The target is a helix-turn-helix transcriptional regulator of the XRE family, from Termititenax: MGLKQIFIANLRKIRRAAGLSQMQLAFHCNTAPSYIGEIEIGRRFPSIEMIEKIAAALQVQPQLLFADQPRAPRRTTPRDFSFLPETLKKDLLKRVTAATQKVLQKY

The starting binder is a nanobody (VHH): QLQLVESGGGLVQAGGSMRLSCAASGSIIDDSMGWHRQAPGKQRELVAAIFKEDPYYDDSVKGRFTISRDNTKNTVYLQMNSLKVEDTAVYYCARRSDVRGRVKIYWGQGTQVTVSS

Here is the predicted structure of the unmutated complex.
């Protein structure tokens, strides 16, 4: 699952758990009413700054929006996951670290 | 210190109309402005919001309420038509503003709207 699709899935899940409509979340993020819906259907992807606003409005850390915790291998061995390219692992960590550092620097 | 001052609430008969105003002490041009309401024993709910020229309405008020803004007066309005008894609530002006990359939340004091049958 790509990083964009991980974000969209987590956004939808966390937003629904918070009891917010797409338009209510947009209001809390100081953006257009249609904006969250456009993200969730894949027409837009938010900037780093907007990701931080979304996380704050949902009262979660920004890295939670990128958490992809694959379930334990159901029909595959752990070895299949050990082949993930190191560059992909490094890129994911870099993206999460950057979002976290930006939030912390604003406090 | 940023302030939001609501006006225009009061008592109105069912089927009537009322206009609420919310004046901000500073520029609102880049801000989402909204109206929430809270009936006795209920949670506060977002009723209408506007960002630039894009409005949002809760389904319970769509077609009856209109939100608008005047950026030169730093004021947002809620025109409420075809009022029902269930619209009775305290109405709160809300503002969302970007401050140093964070969204800051402002509330007015609230204005009572009572719709009598």
């Amino acid at each position: 699952m790509g990083l964009k699709q991980i974000f969209i899935a987590n956004l939808r899940k966390i937003r629904r758990a918070a009891g917010l409509s797409q338009m209510q979340l947009a209001f809390h993020c100081n953006t257009a009413p249609s904006y969250i819906g456009e993200i969730e259907i894949g027409r837009r992807f938010p900037s780093i700054e907007m990701i931080e606003k979304i996380a704050a409005a949902l009262q979660v850390q920004p890295q939670l929006l990128f958490a992809d915790q694959p379930r334990a291998p159901r029909r595959t061995t752990p070895r299949d996951f050990s082949f993930l390219p190191e560059t992909l692992k490094k890129d994911l960590l870099k993206r999460v670290t950057a979002a976290t550092q930006k939030v912390l620097q604003k406090y | 210190q940023l302030q939001l001052v609501e006006s225009g609430g009061g008592l109105v008969q069912a089927g009537g109309s009322m206009r609420l105003s919310c004046a901000a002490s500073g520029s609102i041009i880049d801000d989402s402005m909204g109206w929430h309401r809270q009936a006795p024993g209920k949670q506060r709910e977002l009723v209408a919001a506007i960002f630039k020229e894009d409005p949002y309405y809760d389904d319970s008020v769509k077609g009856r309420f209109t939100i608008s803004r005047d950026n030169t007066k730093n004021t947002v309005y809620l025109q409420m038509n075809s009022l029902k008894v269930e619209d009775t609530a305290v109405y709160y002006c809300a503002r969302r503003s970007d401050v140093r990359g964070r969204v800051k939340i402002y509330w007015g004091q609230g204005t009572q709207v009572t719709v009598s049958s």

The site centers on a target loop, Asn30 to Pro33, and nearby helical residues, including Met23, Phe27, His28 and Lys53. The nanobody meets it with all three CDR loops and part of its framework. Numbering is sequential along each chain, with no antibody scheme.

Every structure and outcome here is a computed prediction, untested by experiment. Each trial mutates the parent sequence, meaning the best binder so far.

## Trial 1: Asp54Glu

Asp54, in the binder's CDR2, rests against target Pro33. What happens when Asp54Glu lengthens this acid by one carbon?

Prediction: The modelled interface improves, and Glu54 enters the parent sequence. It keeps the Pro33 contact and hydrogen-bonds to both the backbone and side chain of target Ser34, probably thanks to its longer reach.

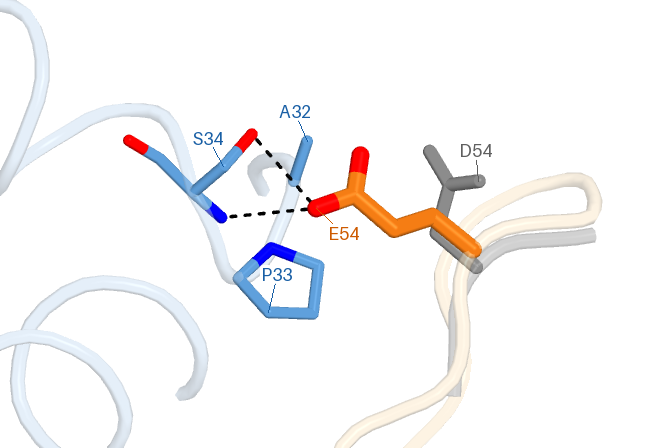
Asp54Glu, with the old side chain gray, the new one orange, and target Ala32, Pro33 and Ser34 blue. Only one of the repeated predictions is pictured each time, with dashes for its possible hydrogen bonds; the description keeps to bonds found in a majority of the models.

## Trial 2: Ser32Ile

Ser32, in CDR1, touches target Phe27 and hydrogen-bonds to Asn30 and the backbone of Thr31. How does the branched hydrocarbon of Ser32Ile fare here?

Prediction: The modelled interface deteriorates sharply, and Ser32 stays. No reliable binding pose emerges, perhaps because isoleucine is too bulky to sit so close to the target loop.

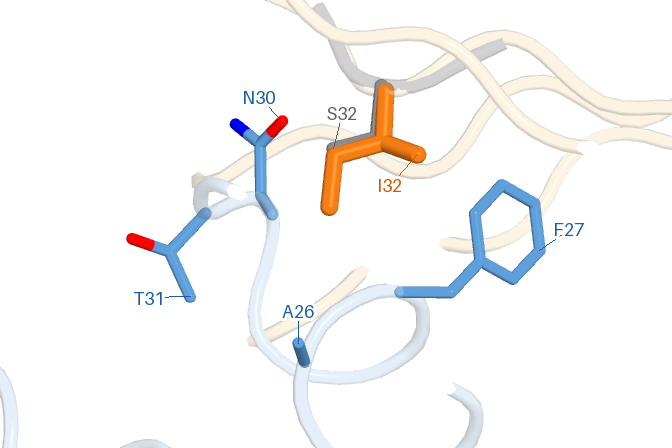
Ser32Ile, overlaid on the parent's pose, near target Phe27, Asn30 and Thr31.

## Trial 3: Ser97Thr

Ser97, in CDR3, only grazes target Asn30. Does the methyl group added by Ser97Thr matter?

Prediction: It does: the modelled interface deteriorates, so serine is kept. Thr97 still grazes Asn30. Nearby, binder Ser32 gains packing against target Asn30, while binder Arg96 trades its own for a hydrogen bond to the target's Phe27 backbone. These shifts do not clearly explain the result.

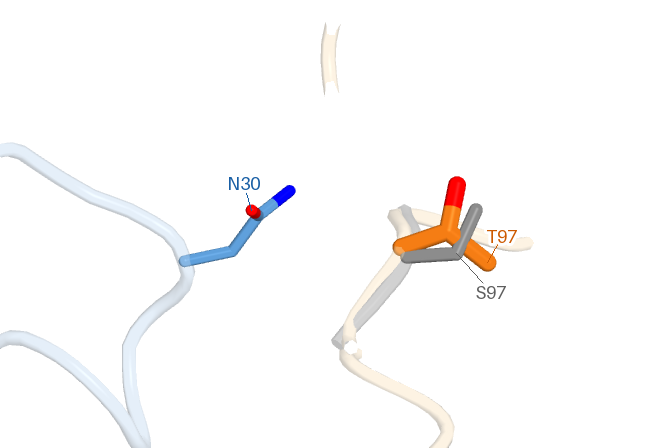
Ser97Thr beside target Asn30.

## Trial 4: Asp98Thr

Asp98, in CDR3, hydrogen-bonds to target Asn30 and forms a salt bridge with Lys53, close to the target's Glu49. What does removing its charge through Asp98Thr do?

Prediction: The modelled interface improves, and Thr98 is carried forward. It hydrogen-bonds to both Asn30 and Lys53 and also lies against the lysine. This fit, with relief from Glu49's repulsion, seems to outweigh the salt bridge.

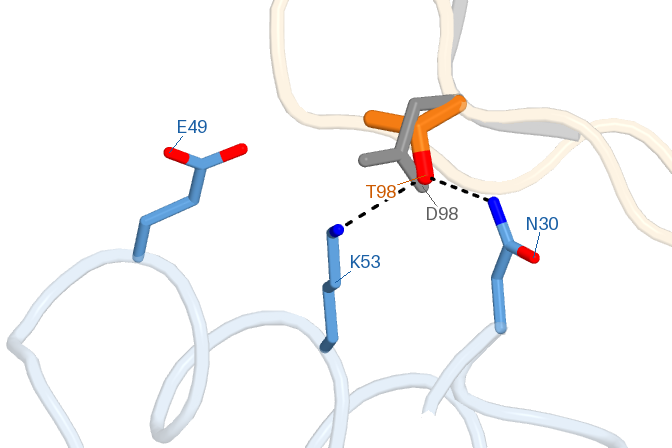
Asp98Thr near target Asn30, Glu49 and Lys53, with the old binder overlaid on the new pose.

## Trial 5: Ser97Ala

Ser97Ala removes the hydroxyl from the CDR3 serine that brushes target Asn30. What follows from a smaller side chain here?

Prediction: A large deterioration of the modelled interface follows, and Ser97 remains. Alanine brushes Asn30 too, but binder Arg96 stops packing against that residue, as it did with Thr97. Serine may help shape CDR3, though the contacts alone cannot account for so large an effect.

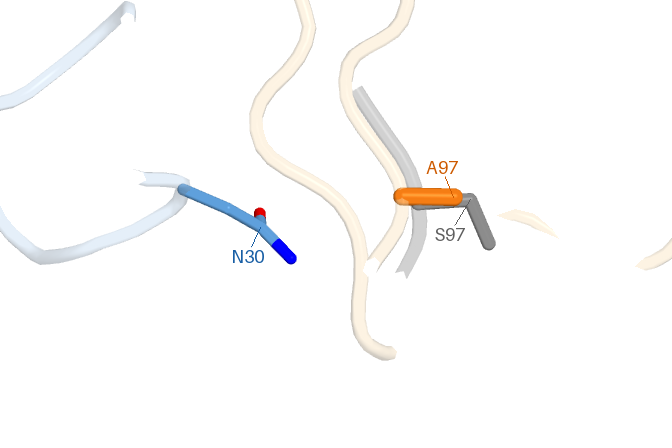
Ser97Ala beside target Asn30, with the old binder overlaid on the new pose.

## Trial 6: Arg96Phe

Arg96, in CDR3, lies across target Phe27, His28 and Asn30 and hydrogen-bonds to His28. How does an aromatic ring compare, in Arg96Phe?

Prediction: The modelled interface deteriorates greatly, so arginine stays. The ring touches Phe27 and His28 but loses the hydrogen bond and the Asn30 contact, suggesting that this position needs a polar tip as well as bulk.

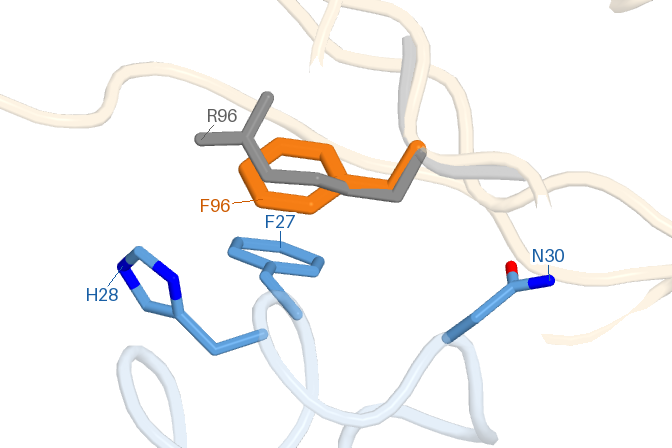
Arg96Phe near target Phe27, His28 and Asn30, with the old binder overlaid on the new pose.

## Trial 7: Pro55Leu and Ala94Leu

Pro55, in CDR2, scarcely reaches target Pro33, while Ala94, in CDR3, sits against target Phe27. What do Pro55Leu and Ala94Leu do together?

Prediction: They make the modelled interface far worse, and neither is kept. The binder cannot be placed with confidence. Leu94 may crowd Phe27, or losing proline may loosen CDR2; the trial cannot separate these possibilities.

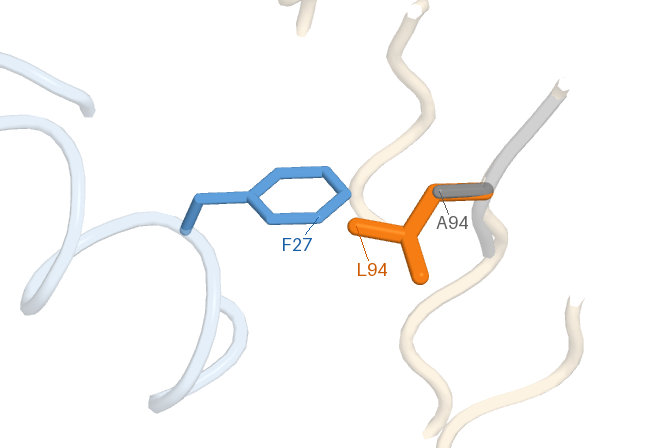
Ala94Leu, overlaid on the parent's pose, beside target Phe27.

## Trial 8: Ser32Trp and Arg96Lys

Binder Ser32 and Arg96 both contact target Phe27 and Asn30. Ser32Trp introduces a large ring, and Arg96Lys keeps a positive charge on a shorter side chain. How does the pair fare?

Prediction: The modelled interface deteriorates severely, leaving the parent sequence unchanged. There is no trustworthy pose. Tryptophan may not fit, and lysine may miss arginine's bond to target His28, but neither can be singled out.

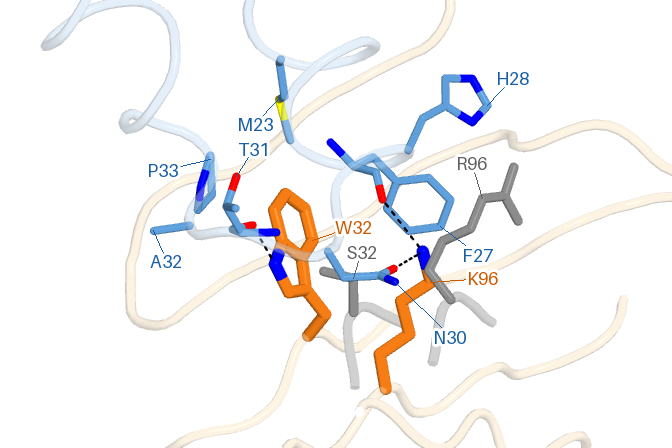
Ser32Trp and Arg96Lys near target Met23, Phe27, His28 and Asn30 to Pro33.

## Trial 9: Thr98Ala

Binder Thr98 hydrogen-bonds to target Asn30 and Lys53 and leans on the lysine. Is a small, neutral residue enough, as in Thr98Ala?

Prediction: No, the modelled interface deteriorates steeply, and Thr98 stays. The binder finds no convincing position. Alanine's side chain cannot hydrogen-bond, so avoiding a negative charge is apparently only part of threonine's contribution.

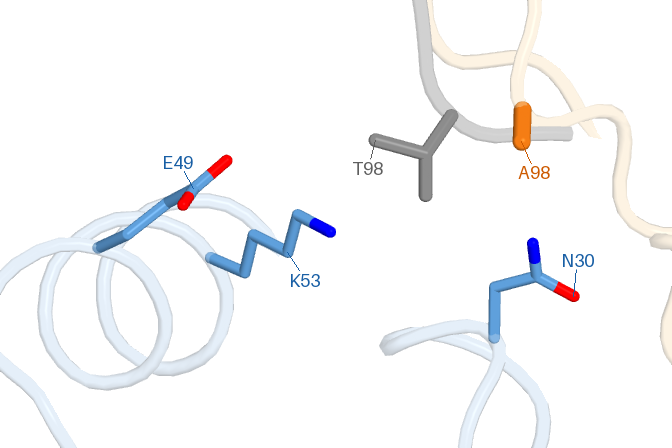
Thr98Ala near target Asn30, Glu49 and Lys53.

## Trial 10: Thr98Ser

Thr98Ser keeps the hydroxyl that bonds to target Asn30 and Lys53 and removes a methyl group. Which way does the interface move?

Prediction: The modelled interface deteriorates, though less than with alanine, and threonine is retained. Serine bonds to both partners but no longer nestles against Lys53. The methyl probably supplies that packing and may help orient the hydroxyl.

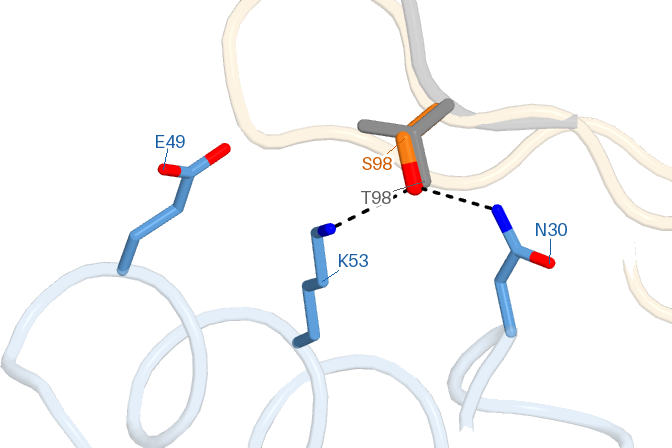
Thr98Ser near target Asn30, Glu49 and Lys53.

## Trial 11: Ser32Lys

Binder Ser32 sits among target Phe27, Asn30 and Thr31. What if Ser32Lys puts a flexible, positively charged chain there?

Prediction: The result is a much poorer modelled interface, and the mutation is dropped. No dependable pose is found. Lysine plausibly lacks room, and burying its charge would add a further cost.

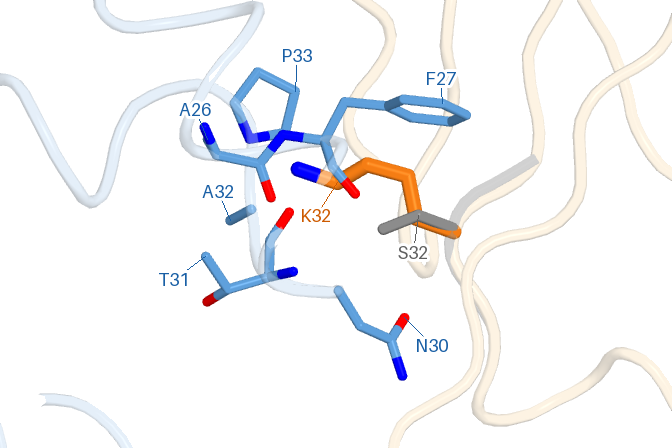
Ser32Lys, overlaid on the parent's pose, near target Phe27 and Asn30 to Pro33.

## Trial 12: Ser32Gln

Ser32Gln offers a neutral amide where the binder's serine hydrogen-bonds to target Asn30 and Thr31. Can one polar group replace the other?

Prediction: The modelled interface deteriorates drastically, so the parent sequence stands. Again the binder's placement is uncertain. Hydrophobic, charged and polar replacements have all fared badly, pointing to their greater size as the likely problem.

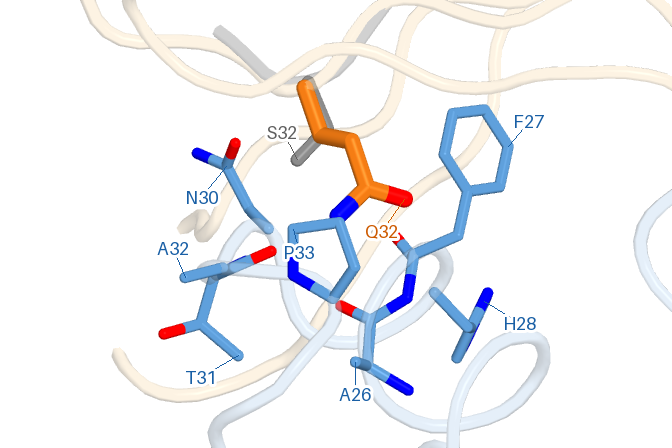
Ser32Gln, overlaid on the parent's pose, near target Phe27, His28, Asn30 and Thr31.

## Trial 13: Arg96Gln

Binder Arg96 spans target Phe27, His28 and Asn30, with a hydrogen bond to His28. What comes of Arg96Gln, which is shorter and uncharged but still polar?

Prediction: The modelled interface deteriorates, less than with phenylalanine, and Arg96 is kept. Glutamine preserves these contacts and adds a hydrogen bond to the Phe27 backbone, so the contacts do not explain the loss. Arginine's length or charge may matter.

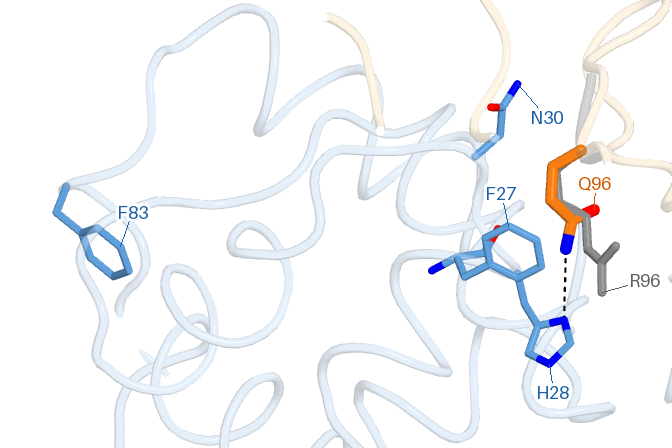
Arg96Gln with target Phe27, His28, Asn30 and Phe83.

## Trial 14: Phe51Lys

Phe51, in CDR2, covers the target loop at Asn30, Thr31 and Ala32. How does this partly polar surface receive Phe51Lys?

Prediction: Here the modelled interface deteriorates markedly, and phenylalanine stays. Lysine touches the same residues and even hydrogen-bonds to the backbone and side chain of Asn30. Those bonds probably cannot repay the loss of a flat, rigid ring and the cost of stripping water from a charge.

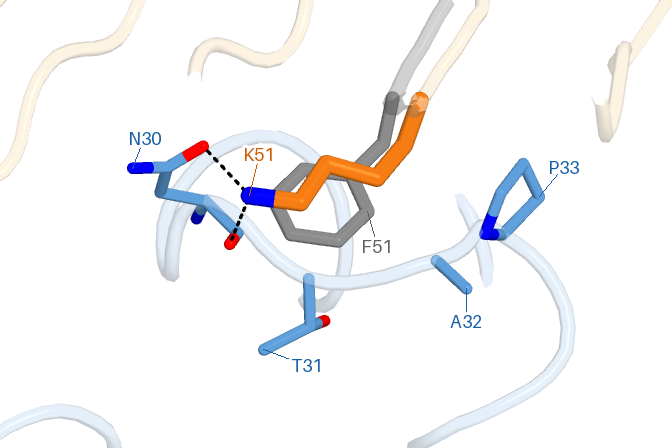
Phe51Lys beside target Asn30, Thr31, Ala32 and Pro33.

## Trial 15: Ser32Ala and Tyr56Asp

Binder Ser32 touches target Phe27 and bonds to Asn30 and Thr31, while Tyr56, in CDR2, rests on target Met23 and Pro33. What happens when Ser32Ala removes a hydroxyl and Tyr56Asp exchanges a ring for a short acid?

Prediction: The modelled interface improves, and both mutations join the parent sequence. Ala32 loses serine's side-chain hydrogen bonds but fits against Phe27 and Asn30, keeping its backbone bond to the latter. Asp56 retains tyrosine's partners. Elsewhere, binder Leu46 reaches target Met23, binder Arg96 bonds to the target's Phe27 backbone, and binder Ala49 loses contact with Phe27. The binder may settle more snugly, but neither mutation can take the credit alone.

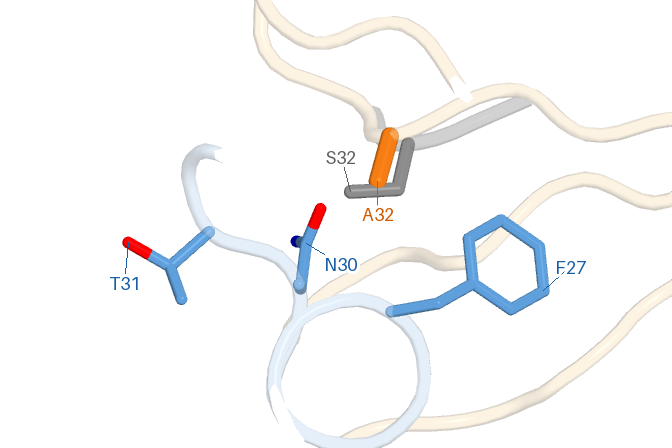
Ser32Ala near target Phe27, Asn30 and Thr31.

## Trial 16: Phe51Ser and Ala94Tyr

Binder Phe51 lies along target Asn30 to Ala32, and binder Ala94 meets target Phe27. Phe51Ser removes one aromatic ring while Ala94Tyr adds another. What is the net effect?

Prediction: The modelled interface deteriorates heavily, and both are discarded. No credible pose remains. Serine may leave the loop uncovered, tyrosine may collide with Phe27, or both.

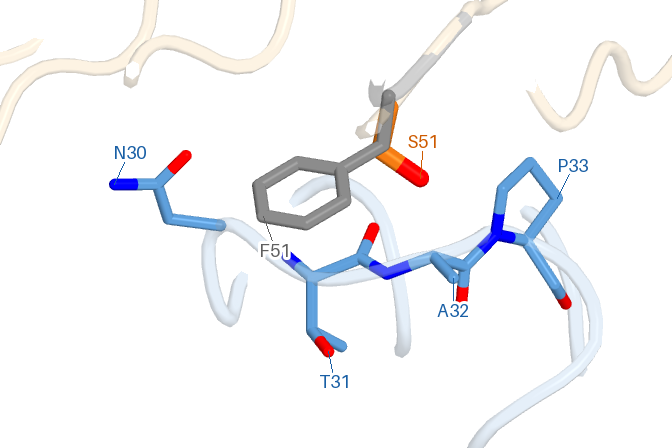
Phe51Ser, overlaid on the parent's pose, beside target Asn30 to Pro33.

## Trial 17: Glu54Leu

Binder Glu54 touches target Pro33 and hydrogen-bonds to Ser34. How does a hydrophobic neighbor for the proline fare, in Glu54Leu?

Prediction: The modelled interface deteriorates, so Glu54 stays. Leucine only skims target Ala32 and Pro33. Like the original aspartate, it makes no bonds to Ser34, which suggests that both reach and polarity count.

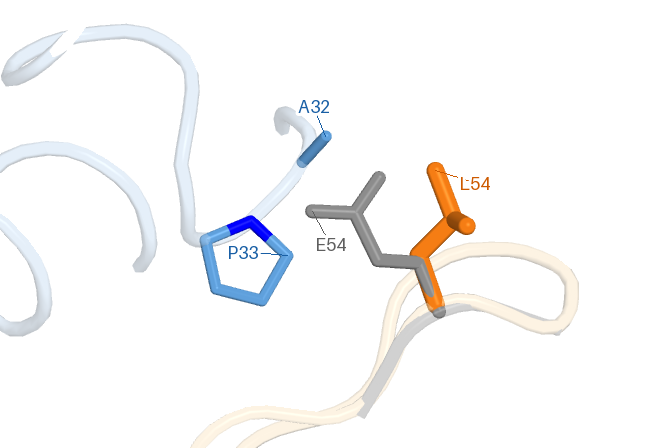
Glu54Leu near target Ala32 and Pro33, with the old binder overlaid on the new pose.

## What this target wants

The best design comes from trial 15 and carries Ser32Ala, Asp54Glu, Tyr56Asp and Asp98Thr. Its modelled interface is confidently predicted and far better than the starting one.

Its sequence is: QLQLVESGGGLVQAGGSMRLSCAASGSIIDDAMGWHRQAPGKQRELVAAIFKEEPDYDDSVKGRFTISRDNTKNTVYLQMNSLKVEDTAVYYCARRSTVRGRVKIYWGQGTQVTVSS

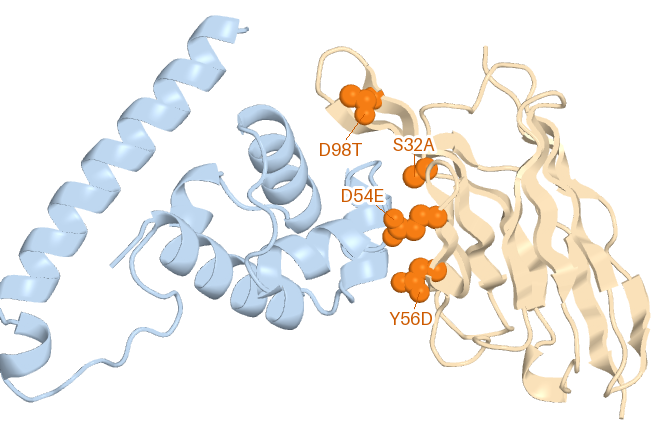
The final complex, with the target pale blue, the binder pale orange, and side chains that differ from the start as orange spheres.

The predictions favor a binder that surrounds target Phe27 and follows the adjoining loop closely. On the binder, that means a small residue at position 32, a phenylalanine ring at 51, and glutamate at 54 to reach target Ser34. Position 56 needs no ring, at least alongside binder Ala32. Binder His36, Leu46 and Val103 add packing, though they are never varied.

In CDR3, the predictions favor arginine at 96, serine at 97 despite its faint contact, and threonine at 98, whose neutral side chain engages target Asn30 and Lys53 without repelling Glu49. They disfavor bulk at 32, lysine at 51, and side chains unable to hydrogen-bond at 54, 96 or 98. Keeping position 94 small also looks prudent, although larger residues there are tried only alongside other mutations.